User: How does a small helical protein grip a surface rich in lysine, arginine and serine, with little hydrophobic area and water competing for every polar group? That is the problem at this site on a bacterial GIY-YIG nuclease family protein.

The target: MYIWVNMDKFEKEARKIISEISEVLGKEILSTSYRFEFLGIPHSAPKSLDNGKMAIYIFKYKDTYLKIGKVGAKSKARYTSQHYSPKSSISNLAKSILKDEVFSISHSITKENVGQWIKDNCQRINILIDEELGRLALSLIEAALHYKYNPKYEG

The starting minibinder, 81 residues long: SQREQQLRELFEAYRKLRRKADGMQQKIPDSPHVAEAYEKLQQMLQAIQQGDVEAAEDPEEEILDLIFYTEMEIAAQEEAQ

Folding the sequences together gives this model.
């Protein structure tokens, strides 16, 4: 991070949480073992998860965190396309938005447009984490972020 | 105990995923995604039987991906008809 003064507020907060967890537990989580990727608004869905990486993904609409989740290193669809697709029987962001009738009606969100609406209107942030840290560390970090930000949709 | 509860929840998830795979097998029996899903279901069950909650997580997640791909495949096939 060459220009740390321009670090996003979410990134600063999340890095602090990870650092404090590491300190309290006496287990080192090096700042070089994870990195933040901000896809912006509008964004494109990621095409793949880099080899050797696990991830935490965050969807945010304005000041509201909609979803925070995790994927292991072998993830394909759940990291890339699943959350934008309302047709799947698997729980995902698109389906959660559609089930939230107050939100979806207020924003003219339909089954036909929800995938594109997410890309056009939501921030997506990925935290790419070295696979070597293990799934317990992944789950711990994800749970801490879940507790702090209390995303609107949990499943 | 907490471990026992986690294993019970994993076994229920396994049963739900197995039923989904069975349904997809009926609709698109030659799908390589379905064949792979059964392979991962066996790995998930083996981890559960060994009491290894962590070992079940990768195969469970992979099954979810395979279900998604198969459902897109089924939807595409039905639209072509």

Reply: The binder meets the site mainly with its third helix, which runs from target R135 and L136, past the helix beginning at target K76, to the loop carrying target S88, S89 and I90. Every structure here, and every gain, loss or tie, is computed rather than measured. Each round makes substitutions in the template, meaning the best binder so far.

User: Round 1 makes F68→E and E79→Q in helix 3. Binder F68 rests against target A77, S81, Q82, S85 and S88, while binder E79 pairs with target K87. Does the variant retain less affinity than the template?

Reply: Yes, it is predicted to retain less. No reliable binding arrangement emerges, so new contacts are unknown. Trading a broad ring for a charge may sacrifice packing, though the other substitution also removes a salt bridge.

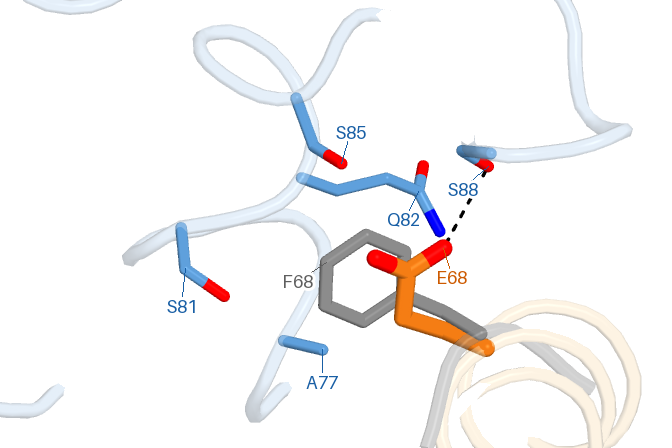
F68→E beside target A77, Q82 and S88, with the old side chain gray, the new one orange and target residues blue. Here and below, any dashes link polar atoms that lie close in one sampled model; only those that persist from model to model count as bonds in the text.

User: Round 2 makes E54→D and D58→G in helix 3. Binder E54 touches target L136 and hydrogen-bonds to its backbone; binder D58 forms a salt bridge with target R135. Quick question: does this bind better?

Reply: No, predicted binding is worse, and the placement is uncertain. Aspartate has less reach than glutamate, while glycine removes a charge and tends to loosen helices. Either could contribute.

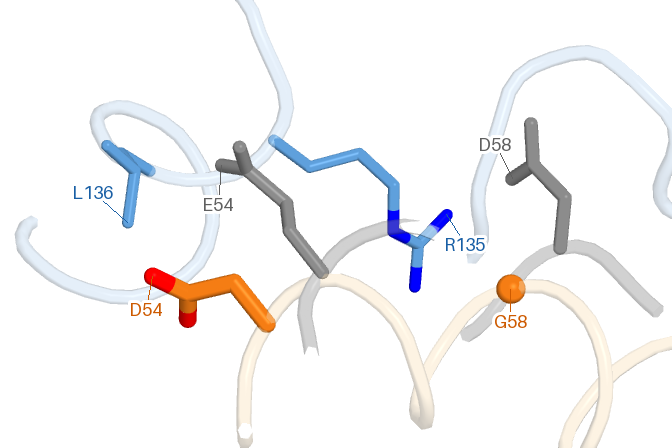
E54→D and D58→G beside target R135 and L136.

User: Round 3 makes L64→F and D65→M, midway along helix 3. Binder L64 touches target I90, and binder D65 hydrogen-bonds to the backbone of target K76, A77 and R78. Keep, cut, or indifferent?

Reply: Cut; modelled binding worsens sharply, with no dependable pose. Backbone NH groups at the start of a helix need acceptors, which aspartate supplies well and methionine does not. That is a plausible cause, although the bulkier phenylalanine may share it.

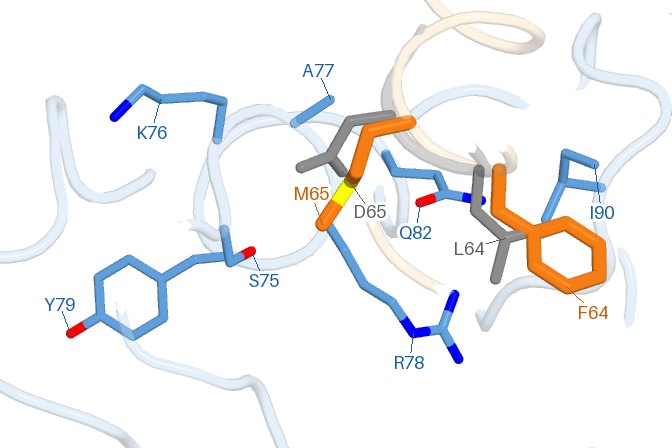
D65→M and L64→F laid onto the template's pose, near target K76, A77, R78 and I90.

User: Round 4 makes D58→E and E71→S. Binder D58 pairs with target R135, and binder E71, later in helix 3, hydrogen-bonds to target S88 and S89. Would you call the result stronger or weaker?

Reply: Weaker, by prediction, and its contacts cannot be assigned. Serine may be a poor stand-in for a carboxylate at the serine loop. The longer acid at binder position 58 keeps its charge but could misplace it.

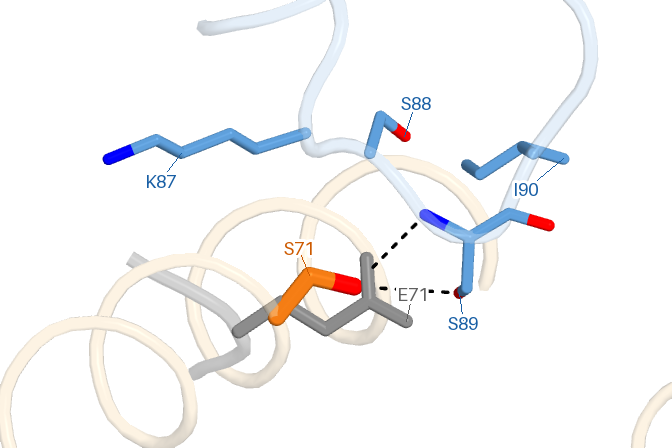
E71→S beside the target loop from K87 to I90.

User: Round 5 makes D58→W and I67→F, replacing an acid paired with target R135 and a helix 3 side chain resting on target I90. Judge the variant: does binding drop?

Reply: Yes, computed binding drops steeply. The binder finds no convincing position; two large rings may be hard to accommodate, and a charge complementary to the site is gone.

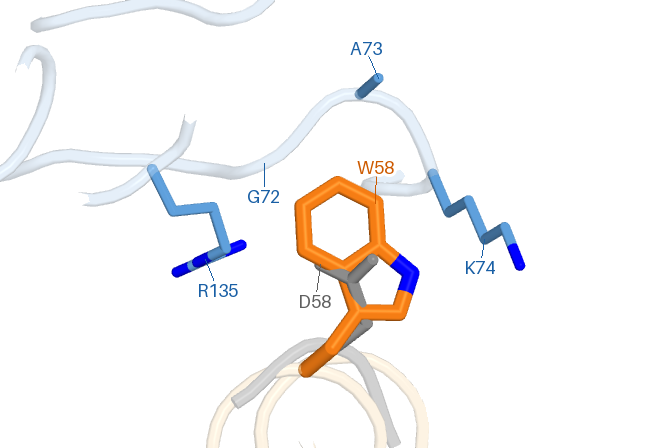
D58→W overlaid on the template's pose, near target G72, A73, K74 and R135.

User: Round 6 makes K20→M and D65→S. Binder K20, in helix 1, hydrogen-bonds to target S89 and touches target I90; binder D65 holds the target backbone from K76 to R78. Should this be considered a downgrade?

Reply: Yes, a large predicted downgrade, without a trustworthy pose. Serine's lone hydroxyl probably cannot bridge that stretch of backbone, though the effect of losing the lysine cannot be separated out.

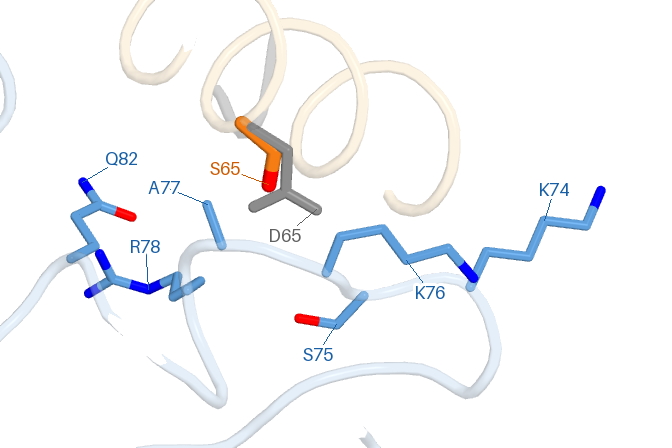
D65→S laid onto the template's pose, beside target K74 through R78.

User: Round 7 makes K20→L and F68→S. The lysine meets target S89 and I90, and the ring covers the patch around target A77 and Q82. Does this retain less affinity?

Reply: Yes, far less is expected. The geometry is unresolved, but serine could hardly cover the same surface as phenylalanine. Together with round 1, this suggests that the ring matters.

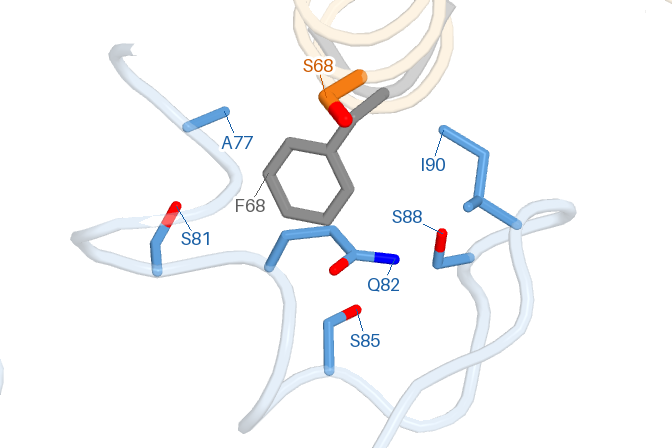
F68→S among target A77, S81, Q82, S85 and S88.

User: Round 8 makes Y69→I and E79→W in helix 3. Binder Y69 lies against target K76 and A77, hydrogen-bonding to the latter's backbone; binder E79 pairs with target K87. Does binding improve?

Reply: No, it is predicted to be much worse, and no clear complex forms in the model. Isoleucine cannot supply tyrosine's hydrogen bond, nor tryptophan a salt bridge, so either loss might be responsible.

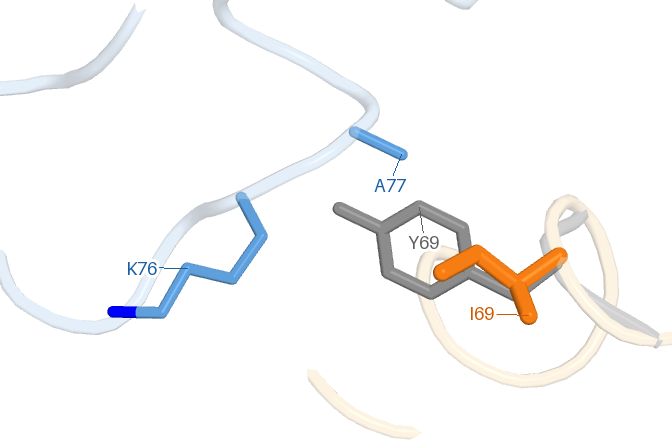
Y69→I overlaid on the template's pose, next to target K76 and A77.

User: Round 9 makes E57→P and E61→R in helix 3. Both glutamates pair with target R135, and binder E61 also touches target V71 and hydrogen-bonds to the backbone of target G72. What is your call: keep, cut, or indifferent?

Reply: Cut; predicted binding falls heavily, leaving the pose in doubt. The new arginine probably faces a like charge, and proline may distort the binder's helix.

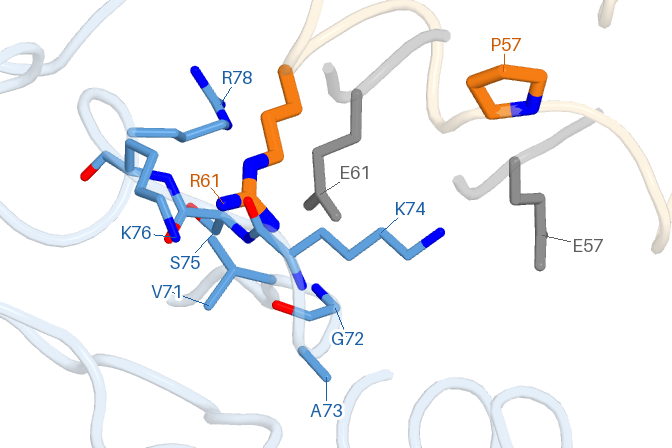
E61→R and E57→P laid onto the template's pose, near target V71 through K76.

User: Round 10 makes E61→L and Y69→F. The glutamate engages target V71, G72 and R135, and the tyrosine target K76 and A77. Stronger or weaker?

Reply: Much weaker in the prediction, with no contacts firm enough to describe. Both substitutions keep roughly the same bulk while removing polar groups, which suggests that shape alone is insufficient at one or both positions.

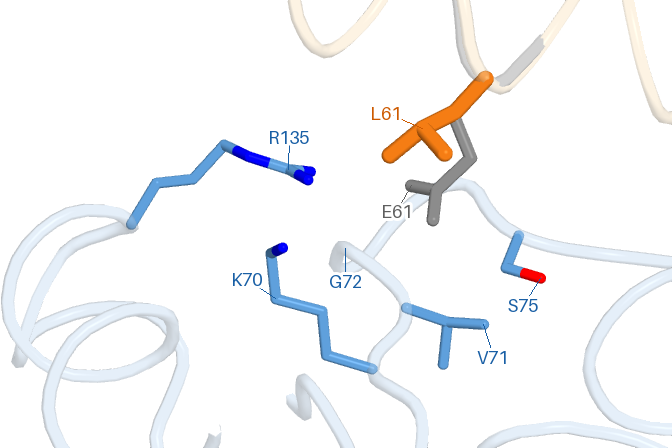
E61→L overlaid on the template's pose, near target V71, G72 and R135.

User: Round 11 makes K20→F and E71→D. Binder K20 contacts target S89 and I90, and binder E71 hydrogen-bonds to target S88 and S89. In your judgment, does binding drop?

Reply: No, predicted binding climbs greatly, and both substitutions enter the template. Binder F20 lies against target S89 and I90. Binder D71 hydrogen-bonds to the side chain and backbone of target S89, and still touches target S88 without bonding to it. Elsewhere, binder D58 gains a salt bridge to target K74, while binder E54 loses its backbone hydrogen bond. The ring may shelter the loop while the shorter acid holds it with less flexibility, but neither can be credited alone.

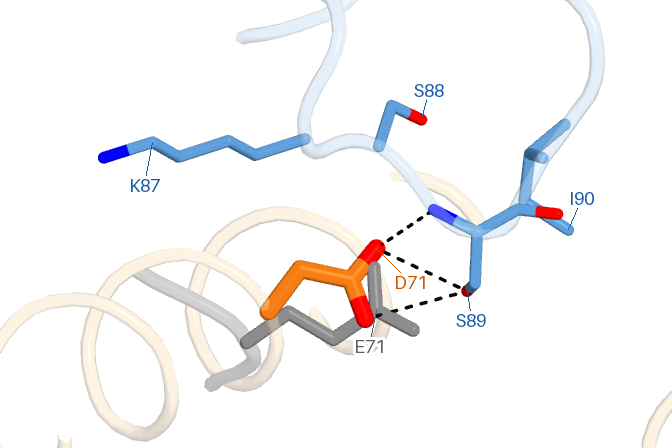
E71→D beside target K87, S88, S89 and I90.

User: Round 12 makes E57→Y and D65→N. Binder E57 pairs with target R135, and binder D65 bonds to the backbone of target K76, A77 and R78. Is this a downgrade from the template?

Reply: No, a predicted upgrade, and both are carried forward. Binder Y57 rests against target R135, and binder N65 hydrogen-bonds to the backbone of target K74, K76 and A77. An amide can donate as well as accept hydrogen bonds, which may suit this backbone, and aromatic rings often sit well against arginine. The gain comes although binder D58 loses its salt bridges to target K74 and R135.

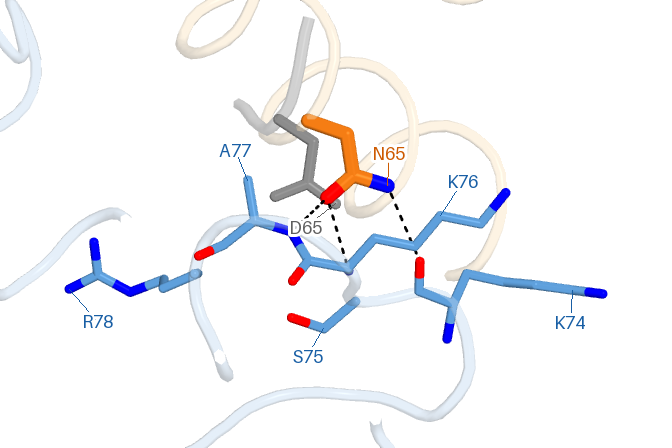
D65→N beside target K74 through R78.

User: Round 13 makes Q6→W and D71→S. Binder Q6, in helix 1, only grazes target L136; binder D71 hydrogen-bonds to target S89. Is less affinity retained?

Reply: Yes, much less, as computed, and the binder has no settled placement. As in round 4, serine removes the carboxylate facing the loop, a likely cost, although the large tryptophan could also interfere.

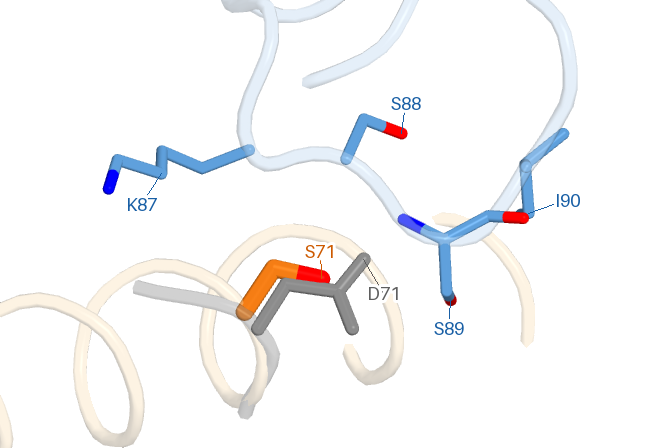
D71→S laid onto the template's pose, beside target K87 through I90.

User: Round 14 makes F20→Y and D71→T. The ring covers target S89 and I90, and the aspartate meets target S88 and S89. Does this one bind better?

Reply: No, modelled binding is far worse, with no credible pose to inspect. Threonine lacks the charge and branches close to the helix backbone, while tyrosine adds a hydroxyl that may lack a partner.

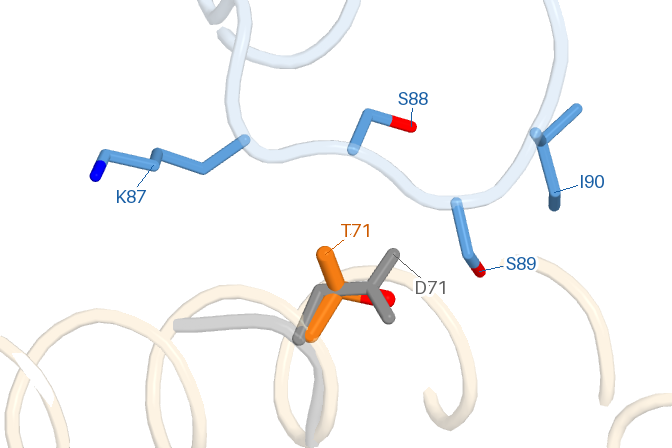
D71→T overlaid on the template's pose, beside target K87 through I90.

User: Round 15 makes D58→P and F68→A. Binder D58 now touches target K74 and sits near the like-charged target E131; binder F68 spans target A77, S81, Q82, S85 and S88. Keep, cut, or indifferent?

Reply: Cut; expected binding worsens greatly. The binder shifts, its P58 merely brushing target K74 and its A68 scarcely reaching target A77 and Q82. Binder E61 and N65 lose hydrogen bonds to the backbone of target G72 and K74, respectively. The missing ring, the proline or both seem to unseat neighbouring contacts.

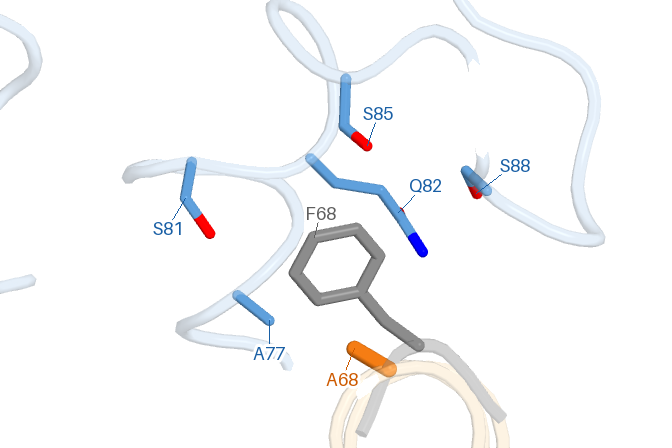
F68→A among target A77, S81, Q82, S85 and S88.

User: Round 16 makes P59→L and L64→E in helix 3. Binder P59 has no persistent target contact, and binder L64 now just grazes target I90. Would the result be stronger or weaker?

Reply: Stronger, the prediction says, and both join the template. Binder E64 forms a salt bridge with target R78 while leaning on target I90. Binder L59 still makes no lasting contact, but replacing proline may steady the helix. Binder E54 and D58 gain salt bridges to target R135, and binder E61 moves its backbone hydrogen bond from target G72 to K74. Better charge matching and a more regular helix could both contribute.

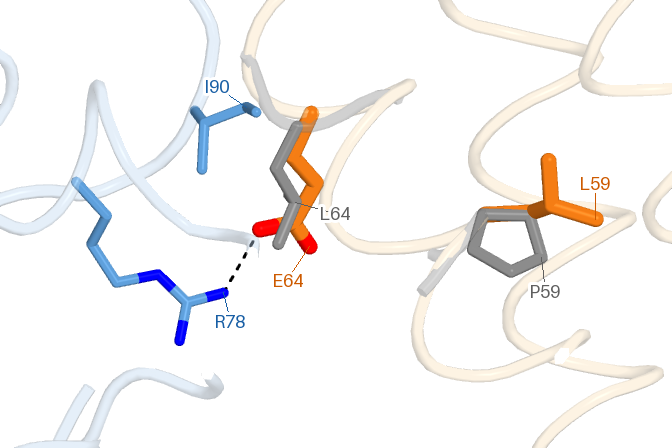
L64→E and P59→L with target R78 and I90.

User: Round 17 makes Q2→L and A56→G. Binder Q2, in helix 1, touches target L136, whereas binder A56, in helix 3, has no consistent target partner. Does binding drop?

Reply: No, predicted binding holds about steady, and the template is unchanged. Binder L2 touches the same target leucine, and binder G56 remains out of steady contact. Extra hydrophobicity here brings no evident benefit, unless the glycine offsets it.

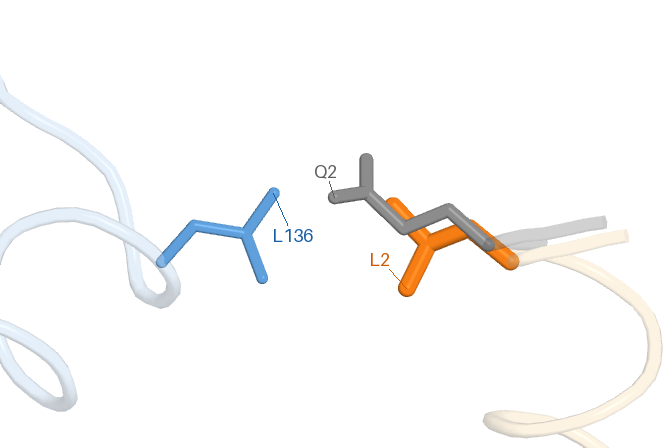
Q2→L beside target L136.

User: Round 18 makes F68→M and D71→N. The ring sits on the patch around target A77 and Q82, and the aspartate bonds to target S89. Should we consider this a downgrade?

Reply: Yes, a severe one by prediction, with no reliable geometry. Methionine is hydrophobic but lacks a flat face, and asparagine has aspartate's shape without its charge. At least one of those properties appears important.

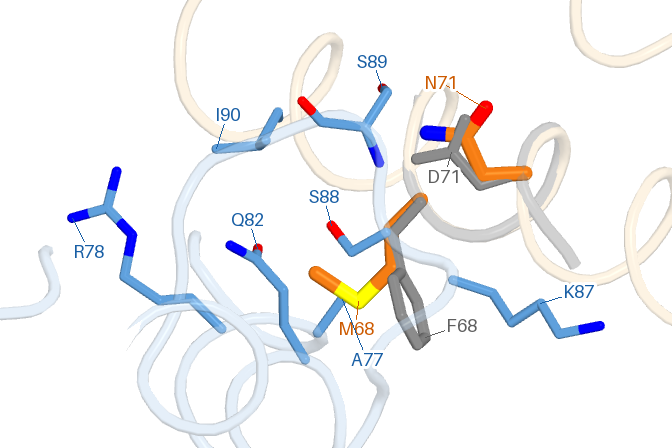
F68→M and D71→N laid onto the template's pose, near target A77, Q82, S88 and S89.

User: Round 19 makes E39→Q in helix 2 and I63→S in helix 3. Neither original residue keeps in contact with the target. Does the variant retain less affinity?

Reply: No, its computed affinity is about the same, so the template stays. Neither new residue engages the target consistently, which probably explains the tie. Binder M72 picks up a contact with target S85, to no clear advantage.

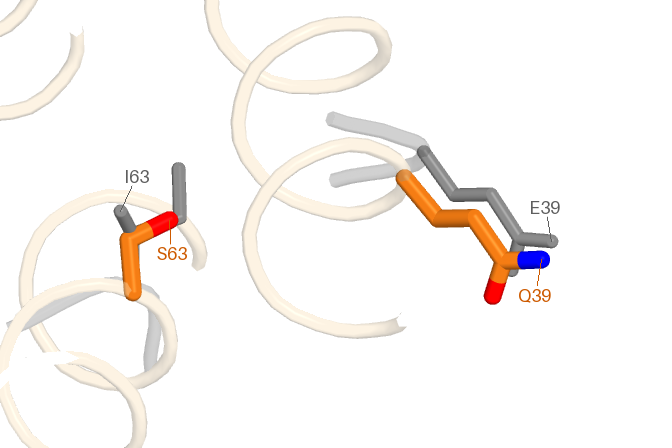
E39→Q and I63→S, with no target residue near enough to be drawn.

User: Which design is best overall?

Reply: The template from round 16, carrying K20→F, E57→Y, P59→L, L64→E, D65→N and E71→D. It is predicted to bind far better than the start, and its interface is modelled with confidence.

Its sequence: SQREQQLRELFEAYRKLRRFADGMQQKIPDSPHVAEAYEKLQQMLQAIQQGDVEAAYDLEEEIENLIFYTDMEIAAQEEAQ

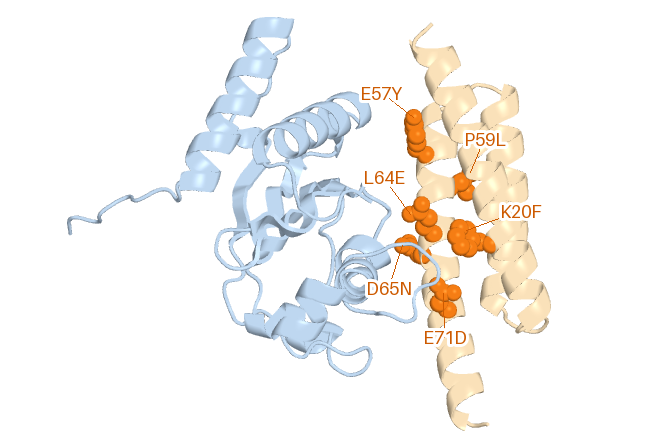
The whole final complex, with the target pale blue, the binder pale orange and side chains that differ from the start as orange spheres.

User: What does this target want from a binder?

Reply: The predictions favor a helix that offers acids to the target's basic residues and hydrogen-bond partners to its exposed backbone. Binder E54, D58 and E61 pair with target R135, with binder Y57 lying against it, and binder E64 pairs with target R78. Binder E61 also bonds to the backbone of target K74 and S75. Binder position 65 suits a short, branched polar group, asparagine or aspartate, at the start of the target helix.

Around the serine loop, they favor phenylalanine at binder position 68, a carboxylate at binder position 71, where the best design has aspartate, and binder F20 and I67 against target I90.

They disfavor variants that replace binder F68 with a nonaromatic residue, neutralize binder position 71, remove the acid at binder position 61, or put methionine or serine at binder position 65. Variants altering binder D58 or Y69 also fare poorly, and proline within helix 3 looks best avoided. Because every substitution comes paired with another, each of these single-position preferences remains an inference.